Side-chain swaps in a nanobody against a ferric uptake regulator family protein

The site on this ferric uptake regulator family protein posed a mixed chemical problem. Aromatic and aliphatic side chains, spread over helices, strands and loops, lay among arginines and lysines, so a binder had to cover greasy surface while accommodating the charges beside it. All structures and effects described here came from computational prediction, and none was confirmed by experiment.

Target sequence: METGSLLSEFFRAIQNNPCIGPSHVSFYAALIELQKEKGYKEPIVIKRIEVMSMARIAGISTYHRLLKDLVAGGYIRYEARFDRKGSRVYL

Starting nanobody: QVQLVEYGGGSVQAGGYLRLSCVASGSNFSDYLMGWYRQAPGKERELVASIFTAVNTKYADSVKGRFTISRDNAKNTVYLQMNSLKPEDTAVYYCAAKEVGSDDSDYWGQGTQVTVSS

Predicted starting complex, target first:
């Protein structure tokens, strides 16, 4: 399954990065699941609430920290936009 | 909630440069997508550049290679370095901010005039 390959590649990519913890893994897994739910399209158009709900992230500040860590590490490409449709994510 | 104030506009001859700055009030500045829009008379407002992190930037095709957006989160400030200015860059430049992932309306500054004469 394509989602299994993405997760395996992610685990391989983070092996030597101690800054990536369980909450980052949950965030990334939520992105994989949202991509599936939205038809396996790239970019994935997401809103903050969708990711927080699926990844079980309670705080907005935690959401932003995890997002910034994943972007800084190069594990996702992220396009924040000024429209109300949501942000664009590439896995 | 967030107020934005632009600085650095003015008049310059073609080929010149200007540096715009936008100071944001409020907390959690690093959680905001920051951007510059411009509006020339009779035209619609257009995105010039945006920045979320130092490596997460976007530019309009018409300004690529000439303009650079950057931010200093410690100073709650976003910058637009405008090089090789052309008369077509003449516009009111607006700072914009959006908390990433929110459904809220964008925040806007009052704008600063940039005029490029030939």
């Amino acid at each position: 399954m394509e989602t299994g390959s993405l997760l395996s590649e992610f685990f391989r990519a983070i092996q030597n990065n101690p800054c990536i913890g369980p909450s980052h893994v949950s965030f990334y897994a939520a992105l994989i699941e949202l991509q599936k739910e939205k038809g396996y399209k790239e970019p994935i158009v997401i809103k903050r609430i969708e990711v927080m709900s699926m990844a079980r992230i309670a705080g907005i500040s935690t959401y932003h920290r995890l997002l910034k860590d994943l972007v800084a590490g190069g594990y996702i490409r992220y396009e924040a936009r000024f429209d109300r449709k949501g942000s664009r994510v590439y896995l | 909630q967030v107020q934005l104030v632009e600085y650095g506009g003015g008049s310059v001859q073609a080929g010149g440069y200007l540096r715009l700055s936008c100071v944001a009030s409020g907390s959690n500045f690093s959680d905001y997508l920051m951007g510059w829009y411009r509006q020339a008379p009779g035209k619609e407002r257009e995105l010039v550049a945006s920045i979320f992190t130092a490596v997460n930037t976007k530019y309009a095709d018409s300004v690529k290679g000439r303009f650079t957006i950057s931010r200093d989160n410690a100073k709650n400030t976003v910058y637009l370095q405008m090089n090789s200015l052309k008369p077509e860059d003449t516009a009111v430049y607006y700072c914009a901010a959006k908390e990433v992932g929110s459904d809220d309306s964008d925040y806007w500054g009052q704008g600063t005039q940039v005029t490029v004469s030939s």

Residues were numbered sequentially along each chain, without an antibody numbering scheme. Swapped residues always belonged to the binder, and each mutant was built on, and compared with, the best design so far.

The mutant p.Leu33Thr/p.Met34Ala altered CDR1, where Leu33 rested against target Ala80, Arg81 and Phe82, and Met34 only grazed Phe82. The modelled interaction was essentially unchanged, and the starting design was kept. Thr33 touched target Tyr78, Ala80 and Phe82, while binder Leu47 lost Phe82 and binder Phe52 gained target Val71. These shifts may have cancelled out.

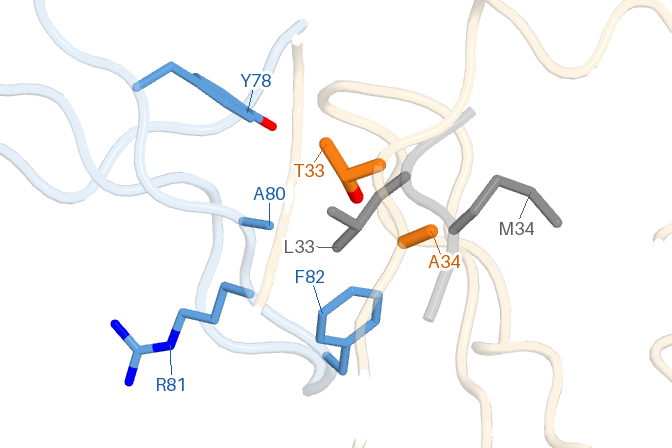
Swaps p.Leu33Thr/p.Met34Ala beside target Tyr78, Ala80, Arg81 and Phe82, with old side chains gray, new ones orange and target residues blue. In every panel, a dashed line is a polar contact in that particular model; a bond that most other predictions lack is treated as absent in the text.

In p.Leu33Val/p.Gly101Tyr, the same leucine was replaced along with CDR3 Gly101, whose backbone hydrogen-bonded to that of target Arg48. The modelled interaction became much weaker. No reliable binding arrangement emerged; a ring in place of glycine may have crowded the site, although the valine could also have contributed.

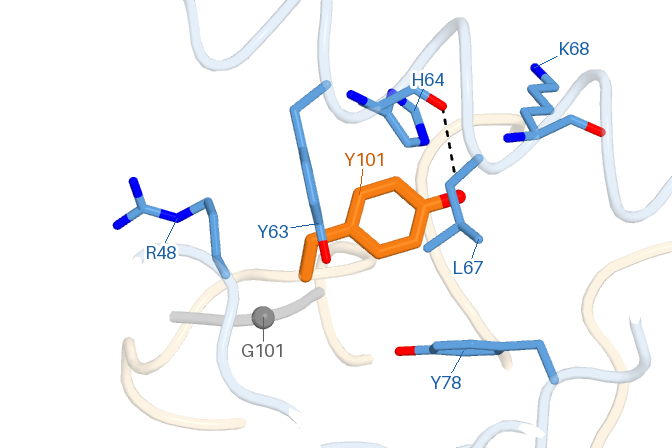
Swap p.Gly101Tyr with target Arg48, Tyr63, His64 and Tyr78.

The CDR3 mutant p.Gly101Leu/p.Asp103Leu/p.Ser105Tyr replaced that glycine and the residues that hydrogen-bonded to target Arg84, Asp103 through its backbone and Ser105 through its side chain. A sharp weakening of the modelled interaction followed. The binder could not be placed with confidence, perhaps because so much hydrophobic bulk suited this charged edge poorly.

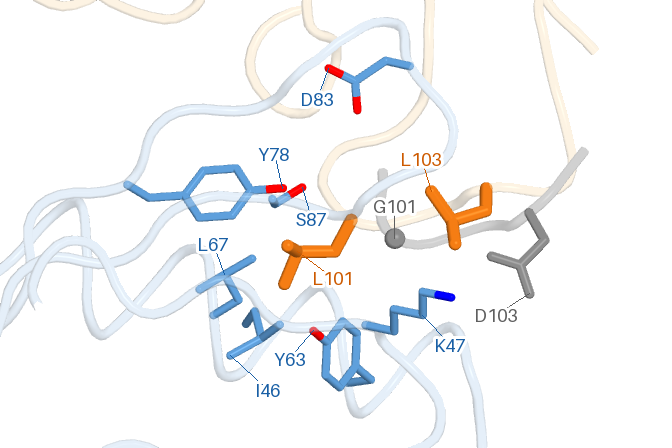
Swaps p.Gly101Leu/p.Asp103Leu with target Lys47, Tyr63, Tyr78 and Asp83.

Further along CDR3, p.Asp104Asn/p.Asp106Tyr changed Asp104, which brushed target Arg84, and Asp106, which lay against target Phe82. The modelled interaction got weaker. With the pose uncertain, contacts offered no explanation, though tyrosine's size or the loss of negative charge may have mattered.

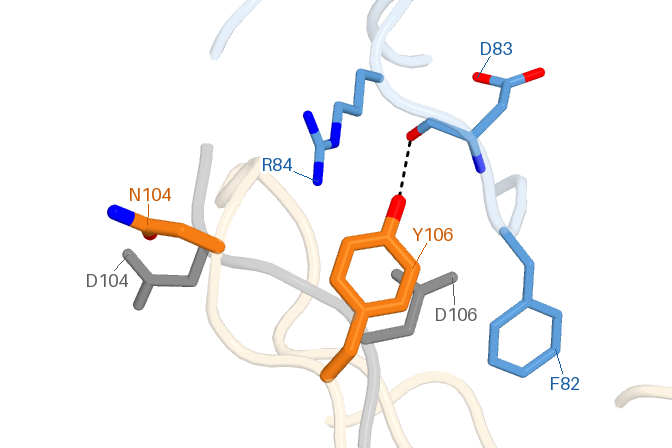
Swaps p.Asp104Asn/p.Asp106Tyr near target Phe82, Asp83 and Arg84.

The mutant p.Asp31Asn/p.Val100Ser/p.Asp103Thr spanned CDR1 and CDR3. Asp31 had touched target His64 and formed a salt bridge with Lys68; Val100 had packed against target His64 and Tyr78; and the backbones of Val100 and Asp103 had bonded to target Arg48 and Arg84, respectively. This combination greatly weakened the modelled interaction and left no dependable pose. Losing valine's nonpolar surface was a plausible cause, but no swap was isolated.

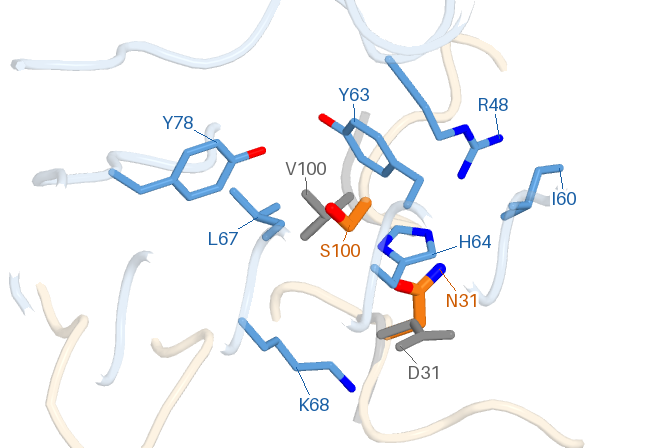
Swaps p.Asp31Asn/p.Val100Ser, laid onto the earlier design's pose, with target Arg48, His64, Lys68 and Tyr78.

The single swap p.Leu33Met put an unbranched chain in place of the leucine on target Ala80, Arg81 and Phe82. The modelled interaction weakened. Met33 lay along target Tyr78, Glu79 and Ala80 instead, binder Leu47 left Phe82, and the salt bridge from binder Glu99 to target Arg48 disappeared. Unlike threonine, methionine gave up Phe82, which suggested that this contact mattered.

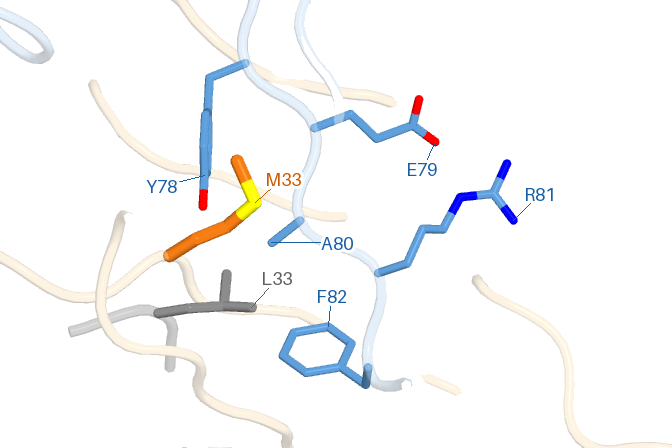
Swap p.Leu33Met beside target Tyr78 through Phe82.

With p.Ser105Asp, an acid replaced the serine that hydrogen-bonded to target Arg84. No appreciable change in the modelled interaction resulted. Asp105 made a salt bridge to the same arginine, probably worth little more than the original bond once the cost of shedding water was paid.

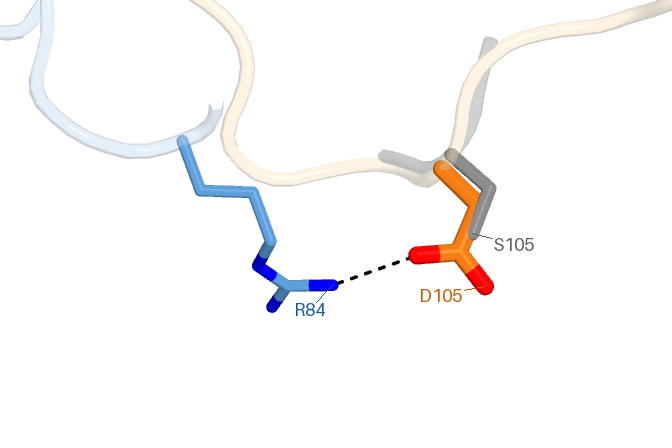
Swap p.Ser105Asp facing target Arg84.

The mutant p.Val100Leu/p.Gly101Asp changed the valine on target His64 and Tyr78 and the adjacent glycine, both backbone partners of target Arg48. The modelled interaction held about level. Leu100 kept His64, and Asp101 hydrogen-bonded to target Tyr63, Tyr78 and Ser87, while binder Ser105 lost its bond to target Arg84. Confining a carboxylate may have cost as much as its new bonds returned.

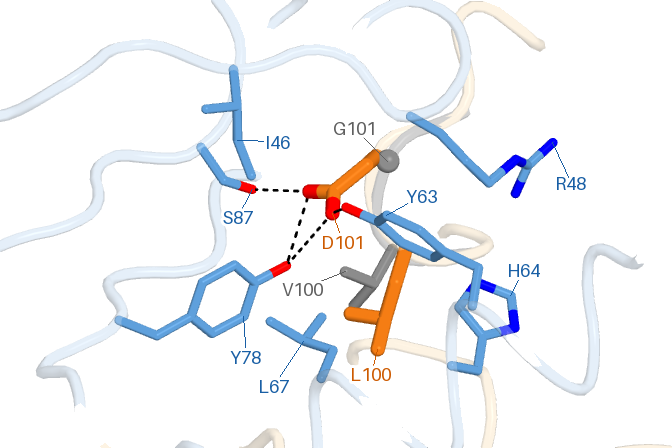
Swaps p.Val100Leu/p.Gly101Asp among target Arg48, Tyr63, His64, Tyr78 and Ser87.

In p.Val100Phe, that valine alone became aromatic. The modelled interaction was neither clearly stronger nor weaker, so the starting design remained the best design so far. Phe100 reached target Leu67, Lys68, Val71 and Tyr78, but binder Phe52 lost Tyr78 and binder Ser30 lost its hydrogen bond to Lys68. The new ring apparently competed for surface already in use.

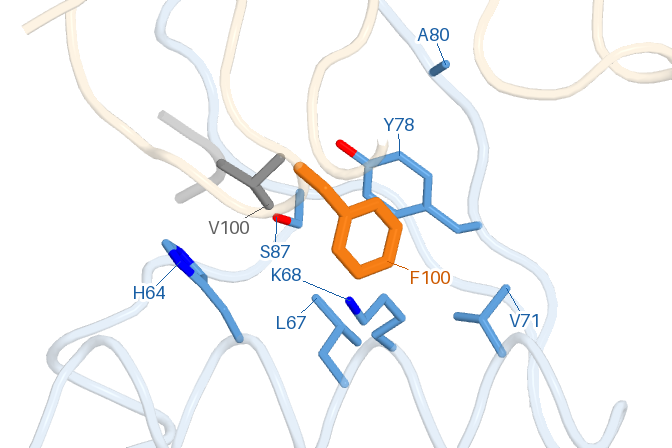
Swap p.Val100Phe with target His64, Leu67, Lys68, Val71 and Tyr78.

The mutant p.Asp31Asn/p.Phe52Trp/p.Asn56Asp changed the salt-bridge partner of target Lys68 and a pair of CDR2 residues: Phe52, set against target Leu67, Lys68 and Tyr78, and Asn56, bonded to the Tyr78 backbone. The modelled interaction got stronger, and this became the best design so far. Asn31 hydrogen-bonded to Lys68, Trp52 extended to target Val71, and Asp56 only skimmed Tyr78. Binder Asp103 also met target Lys47. Fuller coverage of the hydrophobic patch by tryptophan was a reasonable explanation, though its share could not be separated.

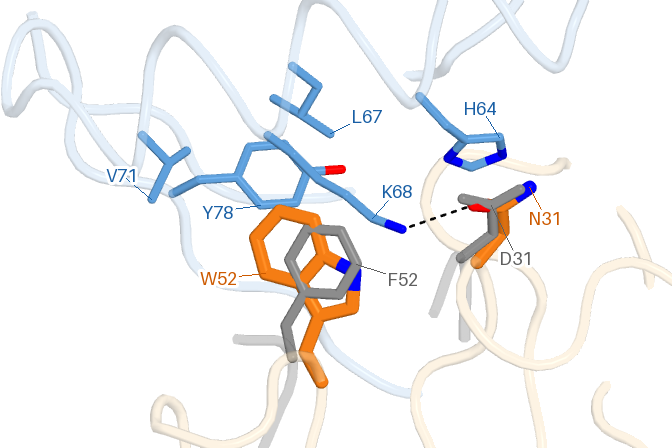
Swaps p.Asp31Asn/p.Phe52Trp against target His64, Leu67, Lys68, Val71 and Tyr78.

On this background, p.Ser105Asp replaced a serine that now made only marginal contact with target Arg84. Again the modelled interaction scarcely moved, and the swap was set aside. The salt bridge formed as before, reinforcing the inference that pairing with this arginine added little.

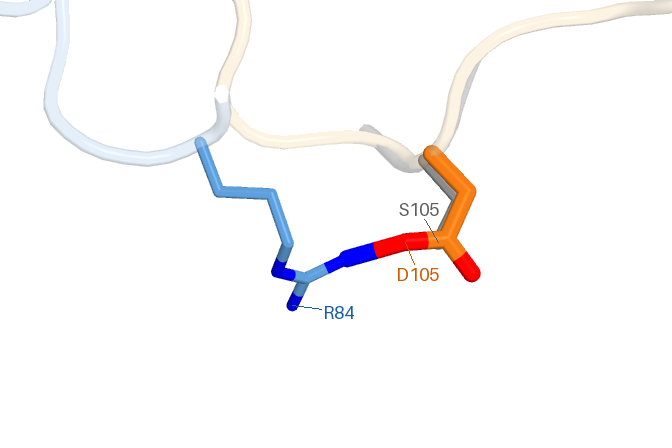
Swap p.Ser105Asp near target Arg84 in the updated design.

The swap p.Gly101Glu gave a long acidic side chain to the backbone partner of target Arg48. The result was a weaker modelled interaction. Glu101 kept the backbone bond and hydrogen-bonded to target Tyr63 and Tyr78, but binder Asn31 lost its bond to target Lys68, and binder Val100 and Asp103 lost target Ala80 and Lys47, respectively. Space seemed limited: aspartate had been tolerated alongside Leu100, whereas every mutant with a longer or bulkier residue here fared worse.

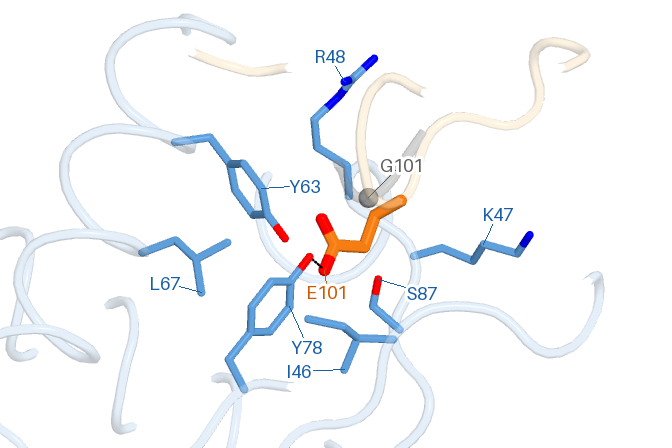
Swap p.Gly101Glu among target Lys47, Arg48, Tyr63, Tyr78 and Ser87.

In p.Asp106Pro, proline replaced the CDR3 aspartate lying against target Phe82. The modelled interaction strengthened, and the swap was carried forward. Pro106 itself hardly touched the ring, but binder Ser50 gained Phe82, binder Lys58 met target Glu79, and the backbone of binder Val100 regained a bond to target Arg48. Proline may have helped indirectly by restraining the loop.

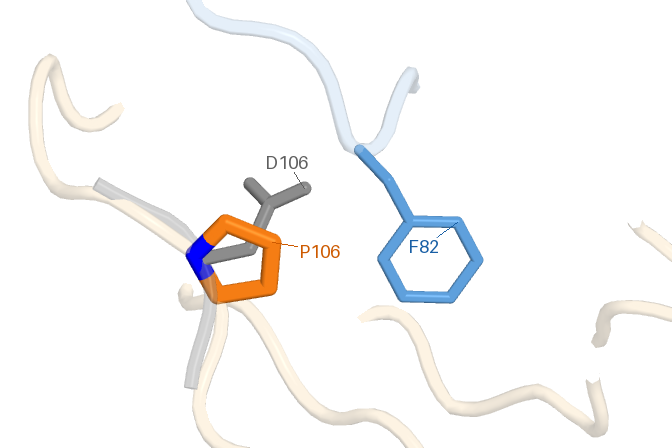
Swap p.Asp106Pro next to target Phe82.

The swap p.Ala96Leu enlarged another contact with target Phe82, at the base of CDR3. It left the modelled interaction much as it was and was not retained. Leu96 touched the same ring and nothing new, so the added bulk apparently had little to gain.

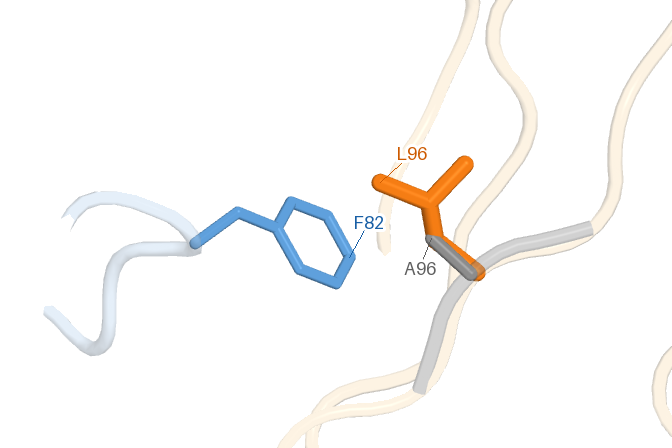
Swap p.Ala96Leu beside target Phe82.

The mutant p.Asn31Gly/p.Glu99Lys removed the side chain contacting target His64 and Lys68 and reversed the charge of Glu99, which paired with target Arg48 and hydrogen-bonded to His64. The modelled interaction fell off steeply, and no trustworthy pose remained. Repulsion between lysine and Arg48 was a likely factor, though the glycine may have shared responsibility.

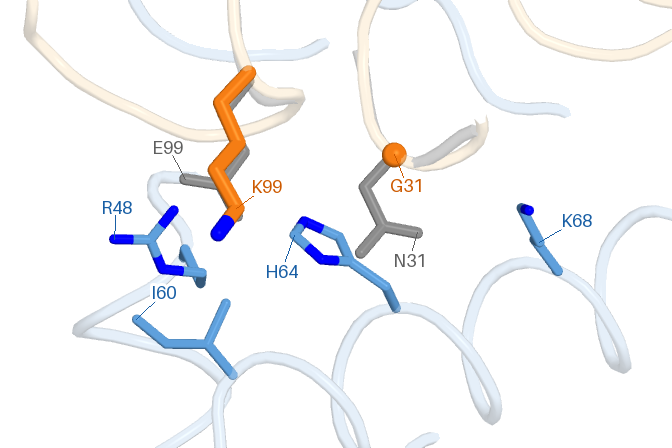
Swaps p.Asn31Gly/p.Glu99Lys with target Arg48, Ile60, His64 and Lys68.

In CDR2, p.Val55Glu/p.Lys58Glu replaced Val55, which had no consistent target contact, and Lys58, which touched target Glu79 and had sat near target Arg81 in the starting design. With these swaps the modelled interaction grew stronger, giving a new best design so far. Glu58 formed a salt bridge with Arg81, as did binder Asp56, which also bonded to the target Ala80 backbone. Some hydrogen bonds elsewhere were lost. Charge matching at Arg81 probably explained the gain, although Glu55, still out of contact, could have acted at a distance.

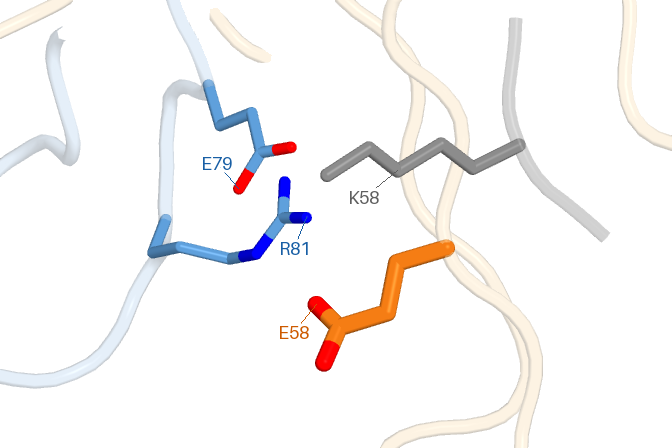
Swap p.Lys58Glu facing target Glu79 and Arg81.

The mutant p.Leu33Ala/p.Asp56Ser shortened the leucine on target Ala80, Arg81 and Phe82 and the aspartate engaging target Glu79, Ala80 and Arg81. The modelled interaction was far weaker. Ala33 touched only target Tyr78 and Phe82, Ser56 made just glancing contacts, and binder Glu58 stopped packing against Arg81 and lay near the like-charged Glu79. Together the swaps appeared to loosen the hold around Arg81.

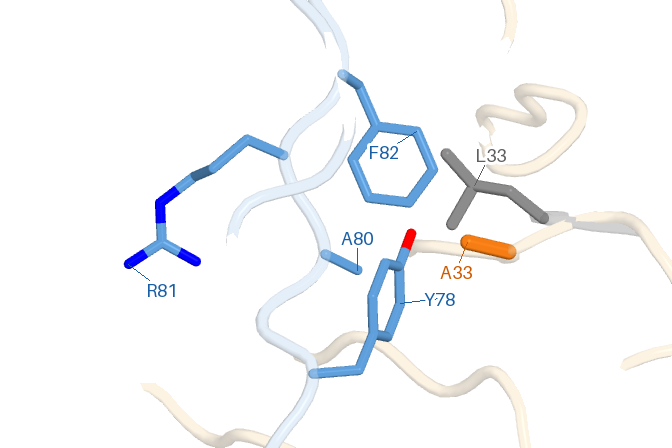
Swap p.Leu33Ala beside target Tyr78, Ala80, Arg81 and Phe82.

The swap p.Lys98Trp replaced a CDR3 lysine that lay against target Phe82. A large loss in the modelled interaction followed. Trp98 still touched Phe82, but binder Trp52 lost target Lys68 and binder Asp103 lost target Lys47. The rigid ring may have displaced the binder, though these modest changes did not fully explain the drop.

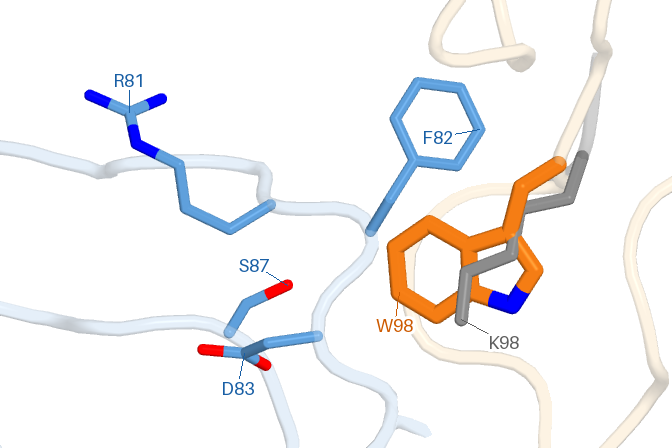
Swap p.Lys98Trp with target Arg81, Phe82, Asp83 and Ser87.

The best design overall carried p.Asp31Asn/p.Phe52Trp/p.Val55Glu/p.Asn56Asp/p.Lys58Glu/p.Asp106Pro. Its modelled interaction was far stronger than that of the starting design, and its interface was predicted with confidence.

Final nanobody: QVQLVEYGGGSVQAGGYLRLSCVASGSNFSNYLMGWYRQAPGKERELVASIWTAEDTEYADSVKGRFTISRDNAKNTVYLQMNSLKPEDTAVYYCAAKEVGSDDSPYWGQGTQVTVSS

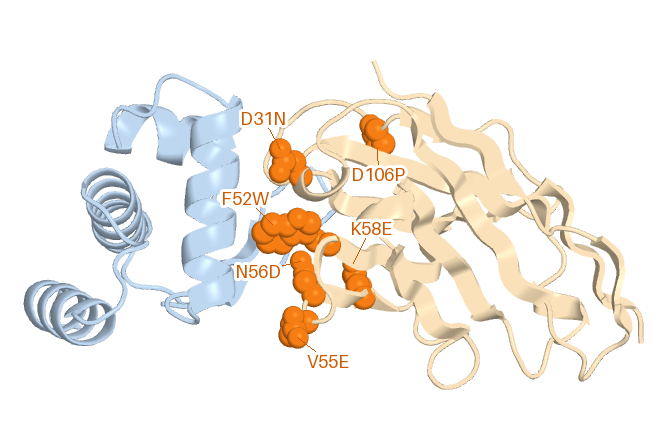
The whole final complex, with the target pale blue, the binder pale orange and side chains that differ from the start as orange spheres.

The predictions favored a binder that enclosed target Phe82 with Leu33, framework Tyr37 and Leu47, Ser50, Ala96, the slender Lys98 and Pro106. They also favored a large aromatic at binder position 52 over target Leu67, Val71 and Tyr78, with a nonpolar residue at 100 beside it. Around these patches, the preferred design placed acids at 56 and 58 for target Arg81, at 99 for Arg48 and at 103 for Lys47, while binder Ser30 and Asn31 hydrogen-bonded to target Lys68. Glycine suited position 101, where the backbone met target Arg48. Several of these preferences rested on combined swaps.

The predictions argued against methionine at binder position 33, tryptophan at 98 and glutamate at 101 and, less directly, against bulky hydrophobes at 101, lysine at 99 and shortening 33 and 56 together. Extra size at 96 or 100 and a salt bridge from 105 brought no computed benefit.